Redesigning an antibody against YtxJ

Let us begin with the surface the antibody covers: a largely helical patch, bordered by loops and a little strand, where charged side chains lie among hydrophobic ones. It belongs to the bacillithiol system redox-active protein YtxJ from Flavobacteriales, and our sequence may be just one domain of that protein.

The target: MGWFNKSSFNWTNIVSFNNLEDFMKLSYDHKLLLFKHSTRCSISSMAKNRIEVVNQSKIENCFLLDLISYREISDKIESIFQVKHESPQVLIIKDGKCIQHLSHMEINWSNIN

The starting antibody Fv, with its heavy and light variable domains: VH: EVQLVQSGAEVKKPGASVKVSCKASGYTSALDFVYWVRQAPGQGLEWIGEIYLALLHTNFNEKFKSRATLTVDTSTSTAYLELSSLRSEDTAVYYCARHAGDDYWGQGTLVTVSS VL: DIQMTQSPSSLSASVGDRVTITCKASQNINFFLAWFQQKPGKAPKGLIRSTSLSYSGVPSRFSGSGSGTDFTLTISSLQPEDFATYYCQQTLSLPHTFGQGTKVEIK

Computed backbone of the complex, before any changes:
Amino acid sequence: MGWFNKSSFNWTNIVSFNNLEDFMKLSYDHKLLLFKHSTRCSISSMAKNRIEVVNQSKIENCFLLDLISYREISDKIESIFQVKHESPQVLIIKDGKCIQHLSHMEINWSNIN
Amino acid sequence: EVQLVQSGAEVKKPGASVKVSCKASGYTSALDFVYWVRQAPGQGLEWIGEIYLALLHTNFNEKFKSRATLTVDTSTSTAYLELSSLRSEDTAVYYCARHAGDDYWGQGTLVTVSS
Amino acid sequence: DIQMTQSPSSLSASVGDRVTITCKASQNINFFLAWFQQKPGKAPKGLIRSTSLSYSGVPSRFSGSGSGTDFTLTISSLQPEDFATYYCQQTLSLPHTFGQGTKVEIK
Repeated sequence: MGWFNKSSFNWTNIVSFNNLEDFMKLSYDHKLLLFKHSTRCSISSMAKNRIEVVNQSKIENCFLLDLISYREISDKIESIFQVKHESPQVLIIKDGKCIQHLSHMEINWSNIN
Repeated sequence: EVQLVQSGAEVKKPGASVKVSCKASGYTSALDFVYWVRQAPGQGLEWIGEIYLALLHTNFNEKFKSRATLTVDTSTSTAYLELSSLRSEDTAVYYCARHAGDDYWGQGTLVTVSS
Repeated sequence: DIQMTQSPSSLSASVGDRVTITCKASQNINFFLAWFQQKPGKAPKGLIRSTSLSYSGVPSRFSGSGSGTDFTLTISSLQPEDFATYYCQQTLSLPHTFGQGTKVEIK
């Protein structure tokens, strides 16, 4: 059963404004997923687990922001994309714009277009 | 179509400053980046730094951080690189570039530093 | 700083040849690698971004590949307008360093 799983799900962490800026540049090349994660919240951990399902992934380039550690970056994300902050939250970014956002229990690959 | 037009060539003495302009014509997004690259005669490309227009946030190559300033005048769609305390090794062609999904480069500005 | 080392530093080739230029990063840069073309007296022109994605208007004979630390630019059938200097650039971390360049000359 599990011996057909040859790769693991990988996150790219955003831990600096430089990382956010590189993320923005990459969004012109690819559709990106940004997961805003609260490490102290079980709802957030469950949502993160639902995304980490390798065989259901619709977006190859997935980024993780730790909301506890990087609140300043989270605040700027809200202002840049004009999407009200929620925790947990997924933003789908293309061409420097947020084209879809999901929060809490709605975070699932089936809801991502 | 976006075009980047840079200011003309400059001749400076050591210790002086130079300010190179880079004006965008055509439509540009407030969410794009302006970055600067230089090329000394017969040499390769050297990344100087960049400014992210959405945050007015700058990043520099450490080599230039103490002497370089990047600014933008949004009313004229013009970016500026100012480099102070010039030395002869700062003699180069200075390029501005913008990345907003496409690759746009200015024509270059020769800065010559000589006594 | 992440060092970017190109190979070869120069090469001579004929029109129609397949040309391969390599770029090695001193650290893992994932896929954050771009390629540029520059002709004498001209500004650089972007060819490839994110390792393998072409800029608009770039001929299909230009392709990029690689990952991690080892990257390749391939020109499948060299044309007269392709005689130029080629640079790689990493965009993962500051400073966004360039390779030293590879000059492609007519044989």

Every structure here is computed, and every effect comes from a model's assessment of the interface, with nothing measured. Numbering runs sequentially along each chain, without a standard antibody scheme. Antibody residues are labelled heavy or light.

At the start, the heavy chain covers target Phe17, Asn18, Glu21, Met24, Lys25 and Lys76, while the light chain covers target Leu26 and Asp29. Each variant is made from the running best, initially this starting design, and compared with it.

1. We start with heavy H57R, in CDR-H2, which ranks worse. The original histidine lies against target Glu21 and hydrogen-bonds to it. Arginine could in principle pair with that acid, but the model cannot place this variant reliably, so we have no new contacts to explain the result. The starting design stays.

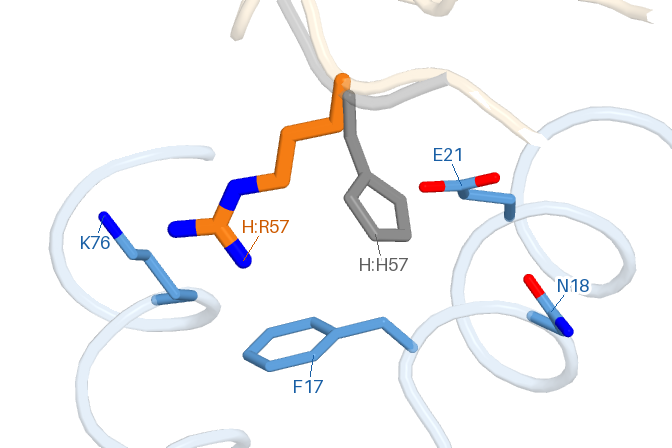
Heavy H57R, laid onto the earlier pose near target Phe17, Asn18, Glu21 and Lys76, with the old side chain gray, the new one orange and target residues blue. Only one of the repeated predictions is pictured each time, with dashes for its possible hydrogen bonds; the description keeps to bonds found in a majority of the models.

2. Heavy A100G, in CDR-H3, is predicted to strengthen binding. Alanine and glycine both only graze target Tyr28. The gain appears elsewhere, as the backbone of heavy Leu31 forms a hydrogen bond to that tyrosine. Removing a methyl group may give the loops the room or flexibility to settle around it. This becomes the running best.

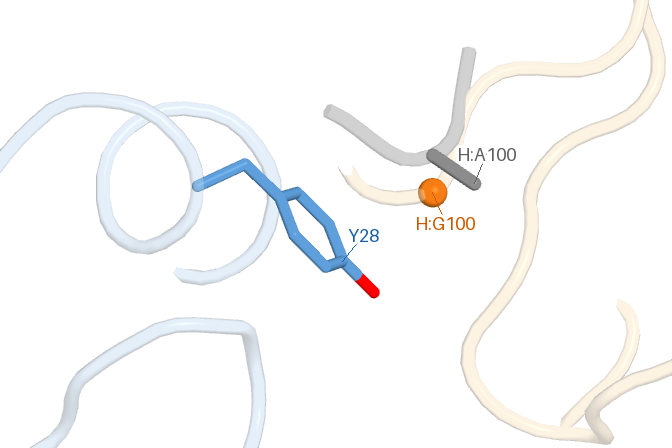
Heavy A100G beside target Tyr28.

3. With light L53I, in CDR-L2, the antibody is predicted to bind more weakly. Both side chains rest against target Asp29, so the contacts offer no explanation. Isoleucine branches closer to the backbone, which might suit this site less well. We keep leucine.

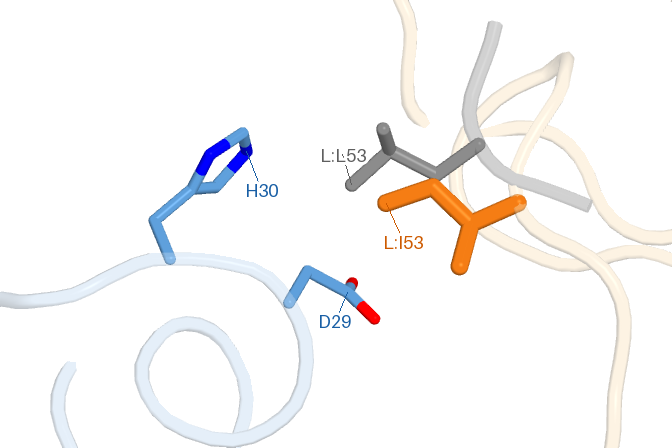
Light L53I with target Asp29 and His30.

4. Next is heavy D32Y, in CDR-H1, and it ranks worse. The ring makes no more than the glancing contact with target Tyr28 that aspartate made. Elsewhere, heavy Asn59 loses its hydrogen bond to target Asn18. The extra bulk may disturb the fit without adding useful packing, and aspartate stays.

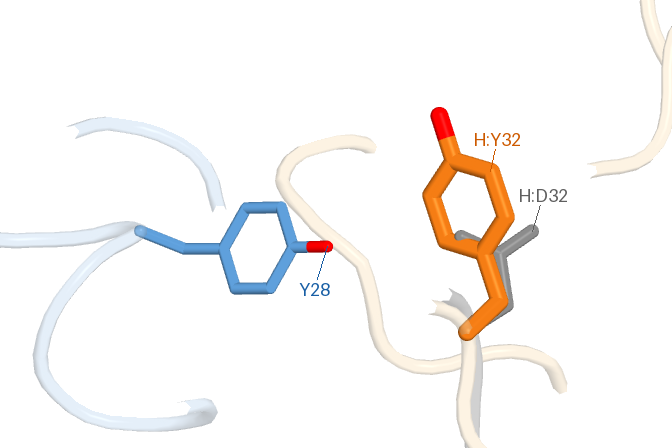
Heavy D32Y near target Tyr28.

5. Light R49V, a framework replacement, makes the antibody far less likely to bind, by the model. The arginine lies against target Asp29 and forms a salt bridge with it. Short, uncharged valine cannot supply that pairing, a plausible reason why no dependable complex emerges. Notice that a framework residue can be part of the binding site. We retain arginine.

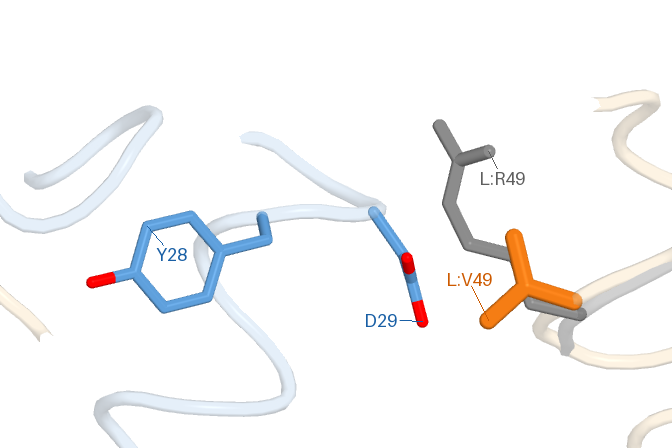
Light R49V, overlaid on the earlier pose, with target Tyr28 and Asp29.

6. Back in CDR-H3, heavy G101P is predicted to bind more tightly. Where glycine hardly reaches target Tyr28, proline nestles against both Tyr28 and target Asp95. Its ring offers a compact nonpolar surface of the kind that suits aromatic neighbors, and it may also steady the loop by restricting the backbone. Proline joins heavy Gly100 in the running best.

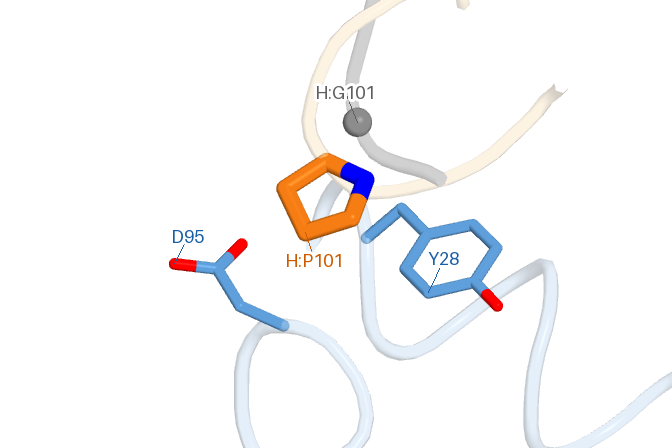
Heavy G101P with target Tyr28 and Asp95.

7. Now take heavy Y52H and heavy N59K together, both in CDR-H2: the variant ranks far worse. Heavy Tyr52 covers target Glu21 and Met24, while heavy Asn59 hydrogen-bonds to target Asn18 and Glu21. After the change, the placement is uncertain. A smaller ring could lose packing, and a long lysine could miss the hydrogen-bonding geometry, but we cannot separate their effects. Neither is kept.

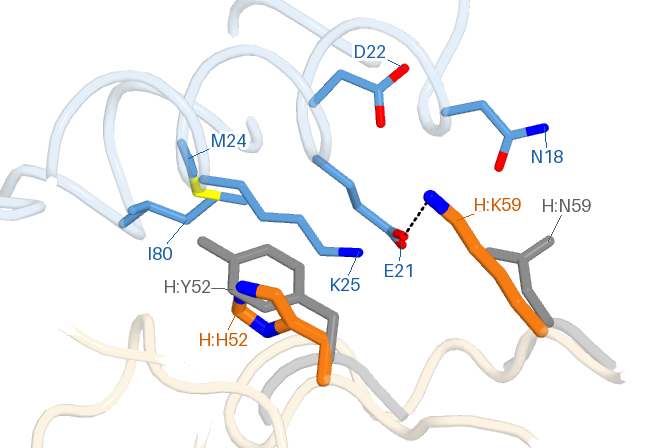
Heavy Y52H and N59K near target Asn18, Glu21, Met24 and Lys25.

8. Heavy A30T, in CDR-H1, combined with heavy H57R is predicted to be helpful. Heavy position 30 has no consistent target contact as either alanine or threonine. Heavy Arg57, however, extends along target Phe17 and Glu21, hydrogen-bonds to target Asn18, and forms a salt bridge with Glu21, where histidine offered packing and a hydrogen bond. Meanwhile, heavy Asn59 gives up its bond to Asn18.

Remember that H57R alone ranked worse in the starting design. Its contacts here are chemically attractive, but it now has both Thr30 and the altered CDR-H3 for company, so we cannot credit arginine alone. Both replacements enter the running best.

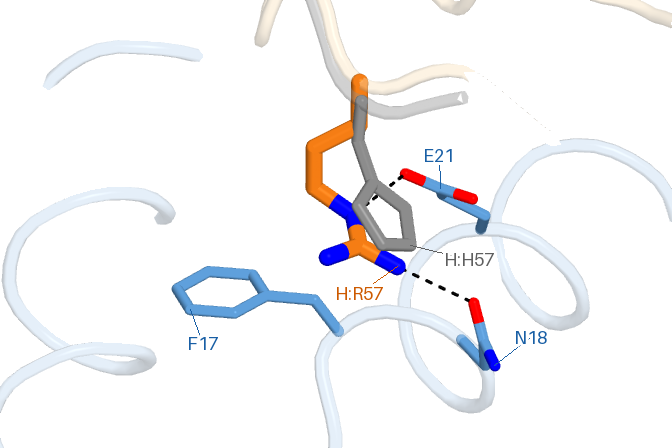
Heavy H57R with target Phe17, Asn18 and Glu21.

9. Light F31Y, in CDR-L1, is predicted to weaken binding greatly. Phenylalanine sits against target Leu26, a natural hydrophobic pairing, whereas tyrosine only brushes it. The whole pose shifts, and heavy His99 loses its packing against target Tyr28. The added hydroxyl may be hard to accommodate at this nonpolar contact. We stay with phenylalanine.

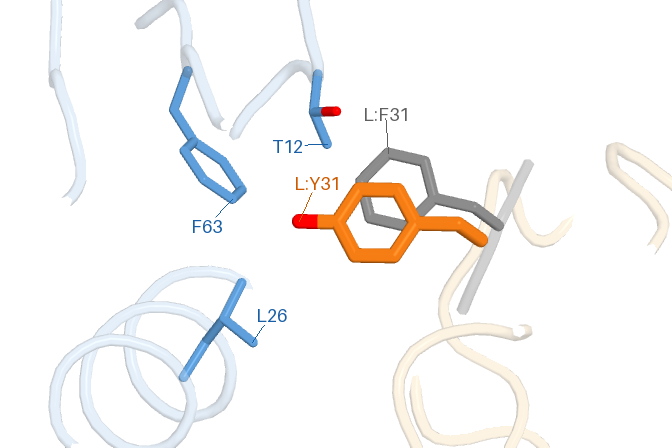
Light F31Y, with the old antibody laid onto the new pose, near target Thr12, Leu26 and Phe63.

10. For heavy P101R, the ranking is far worse. We give up proline's fit against target Tyr28 and Asp95, and the model finds no convincing arrangement in its place. Although arginine could complement the aspartate's charge, a compact shape and a constrained backbone seem to matter more. Proline remains.

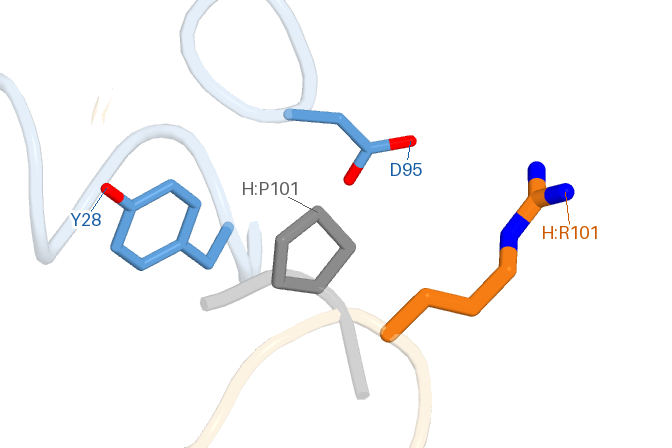
Heavy P101R, superimposed on the earlier pose beside target Tyr28 and Asp95.

11. Heavy H99R, also in CDR-H3, is predicted to be harmless, ranking about the same. Arginine lies against target Lys25 and Tyr28 just as histidine does. Either side chain appears to provide enough surface, even with a positive lysine nearby. With no clear gain, the running best keeps histidine.

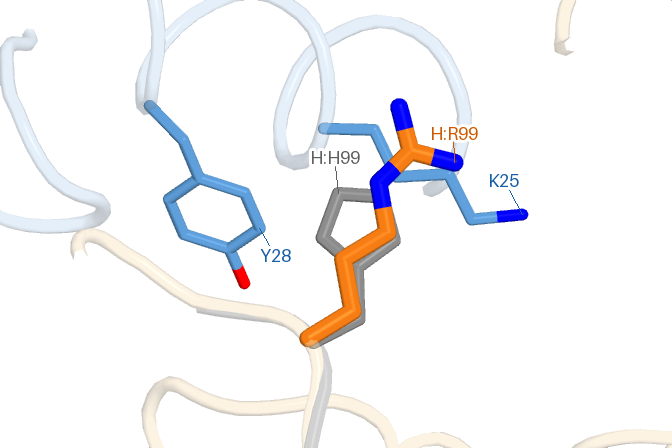
Heavy H99R with target Lys25 and Tyr28.

12. Pairing heavy P101D with light S50Q, in CDR-L2, leaves the antibody much less likely to bind, by the model. The proline's packing against target Tyr28 and Asp95 is at stake, as is the serine's close contact and hydrogen bond with target Asp29. The new pose is unreliable. Aspartate might repel Asp95, and glutamine might be too long for serine's place; either or both could be responsible. We discard the pair.

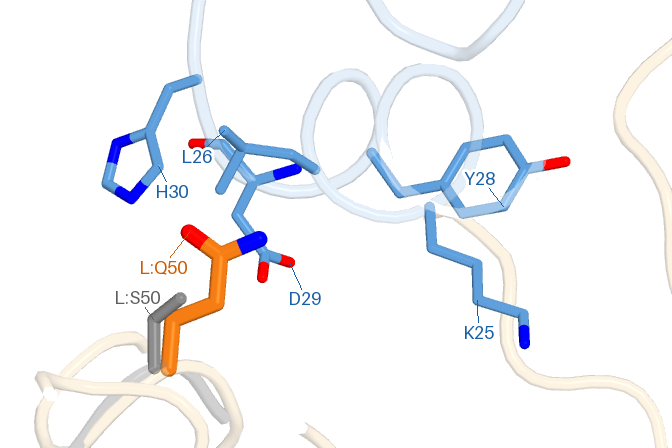
Light S50Q, laid onto the earlier pose near target Lys25, Tyr28, Asp29 and His30.

13. Heavy L31K, in CDR-H1, is predicted to bind much more weakly. Leucine leans against target Lys97 while its backbone hydrogen-bonds to target Tyr28. We get no trustworthy structure with lysine, but it would exchange a branched hydrophobic side chain for a positive one beside another positive charge. Leucine is retained.

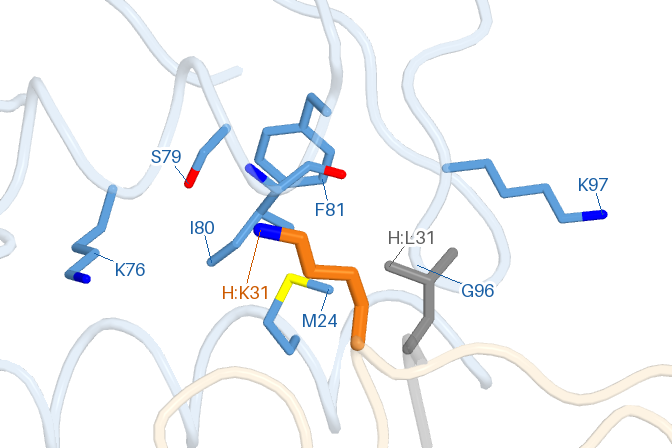
Heavy L31K on the earlier pose, with target Met24, Ile80, Gly96 and Lys97 among its surroundings.

14. The combination of heavy D32I and heavy N59G ranks far worse. Isoleucine, like aspartate, merely skims target Tyr28. Glycine has no side chain to continue asparagine's hydrogen bond to target Glu21, and makes no lasting contact. That loss is a plausible contributor, although position 32 has already proved sensitive and may share the cost. Neither replacement goes forward.

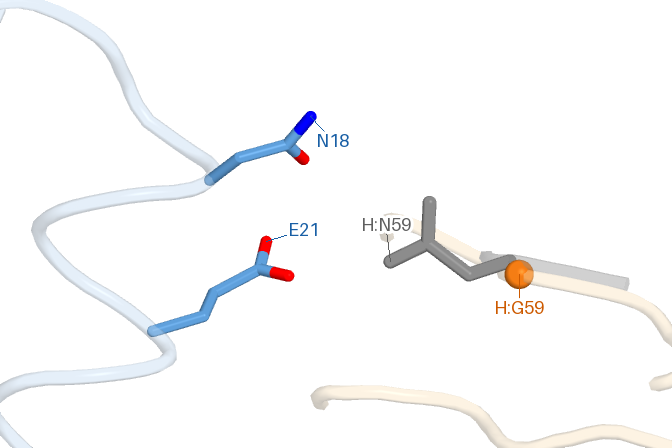
Heavy N59G near target Asn18 and Glu21.

15. On its own, light S50V is predicted to be very harmful. Serine fits against target Asp29 and hydrogen-bonds to it, while the valine variant cannot be positioned with confidence. Valine lacks the hydroxyl and adds nonpolar bulk beside a charge. Together with the earlier glutamine variant, this suggests a need for a small hydrogen-bond donor. Serine stays.

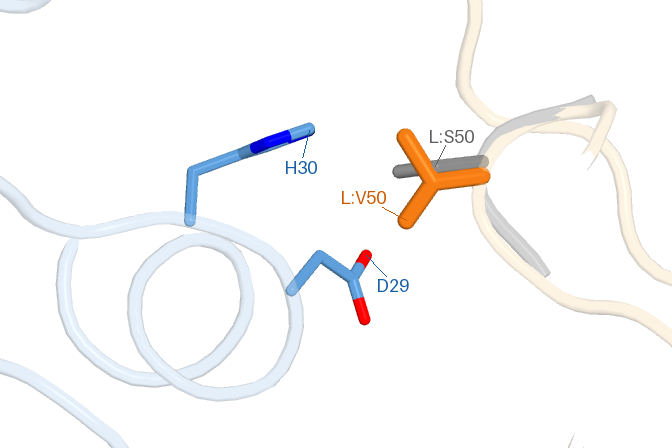
Light S50V, overlaid on the earlier pose beside target Asp29 and His30.

16. With heavy L31S, the design ranks far worse. Serine could still offer a backbone hydrogen bond to target Tyr28, but has little surface to lay against target Lys97, and the predicted placement becomes doubtful. Since both lysine and serine fare poorly, leucine's hydrophobic bulk probably matters, perhaps also by holding the backbone in place. We keep it.

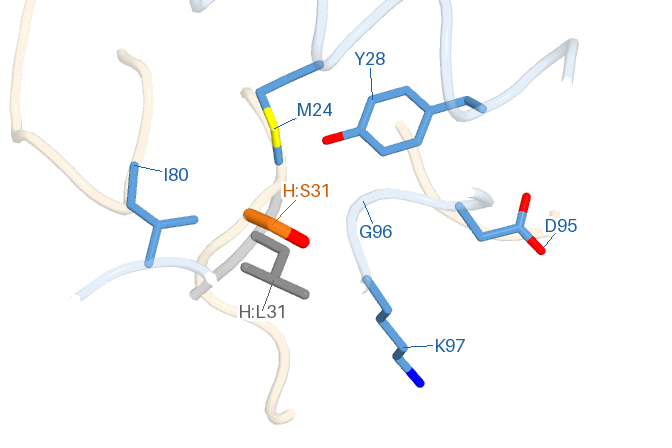
Heavy L31S on the earlier pose, near target Met24, Tyr28, Ile80 and Lys97.

17. Heavy P101L together with light L53F is predicted to weaken binding sharply. These enlarge the side chains facing target Tyr28 and Asp95 on the heavy side and target Asp29 on the light side, and the model reaches no secure pose. Leucine keeps proline's nonpolar character without its backbone constraint, and phenylalanine may crowd Asp29. We cannot apportion the loss, and take neither.

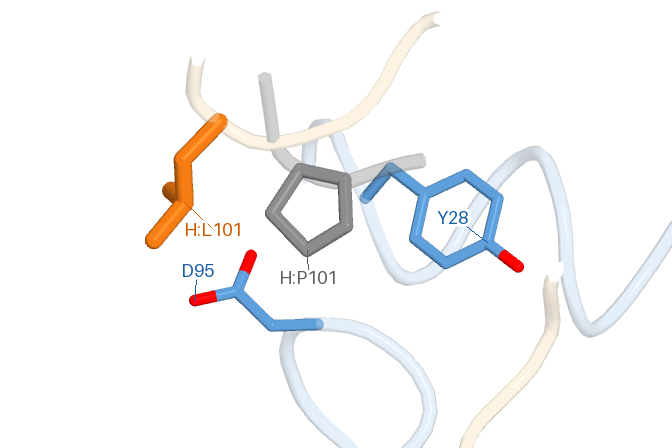
Heavy P101L, superimposed on the earlier pose with target Tyr28 and Asp95.

18. Heavy R57Y makes binding far less likely, by the model. Arginine supplies packing against target Phe17 and Glu21, a hydrogen bond to target Asn18 and a salt bridge to Glu21. Tyrosine lacks the charge and flexibility to reproduce that arrangement, which may be why its complex is left unresolved. Arginine stays.

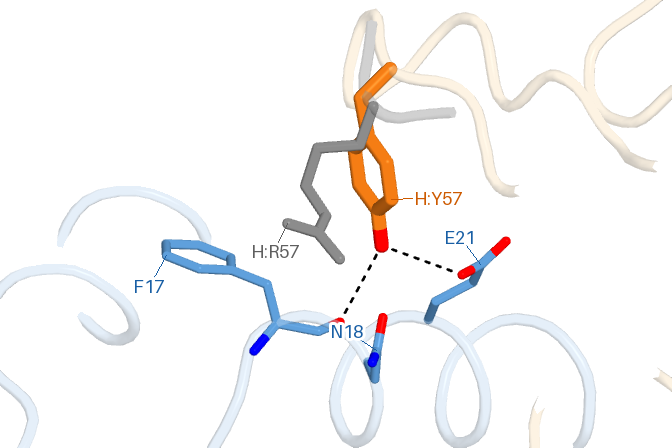
Heavy R57Y, laid onto the earlier pose near target Phe17, Asn18 and Glu21.

The overall best is therefore variant 8, carrying heavy A30T, H57R, A100G and G101P with an unchanged light chain. It ranks far better than the start, and the model is confident in its interface.

Its sequences: VH: EVQLVQSGAEVKKPGASVKVSCKASGYTSTLDFVYWVRQAPGQGLEWIGEIYLALLRTNFNEKFKSRATLTVDTSTSTAYLELSSLRSEDTAVYYCARHGPDDYWGQGTLVTVSS VL: DIQMTQSPSSLSASVGDRVTITCKASQNINFFLAWFQQKPGKAPKGLIRSTSLSYSGVPSRFSGSGSGTDFTLTISSLQPEDFATYYCQQTLSLPHTFGQGTKVEIK

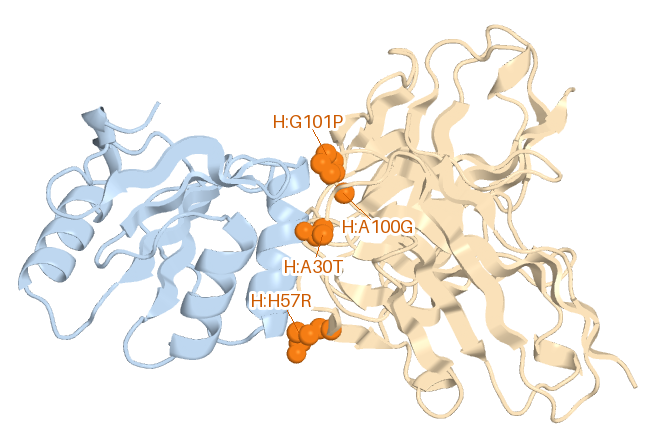
The whole final complex, with the target pale blue, the antibody pale orange and the side chains that differ from the start as orange spheres.

So what does this target want from a binder? Around target Glu21, the predictions favor hydrogen-bond donors and a positive partner: heavy Asn59 and, in the final setting, heavy Arg57. Aromatic heavy Phe33 and Tyr52 cover Glu21 and target Met24, and heavy Leu55 meets target Phe17, Lys76 and Ile80. Heavy Glu50 pairs with target Lys25, though it sits near Glu21's like charge. Of these last four antibody residues, none was tested alone.

Around target Tyr28, they favor hydrophobic leucine at heavy 31, glycine at heavy 100 and compact, rigid proline at heavy 101, with histidine or arginine acceptable at heavy 99. On the light chain, they favor phenylalanines at 31 and 32 against target Leu26, and they surround target Asp29 with positive Arg49, small polar Ser50 and Leu53.

The predictions argue against removing Asp29's polar partners, making heavy 31 polar, adding a hydroxyl at light 31, putting bulky hydrophobic groups at heavy 32, or trading heavy Pro101 for a long side chain. And as heavy Arg57 shows, a replacement's predicted value can depend on the rest of the design.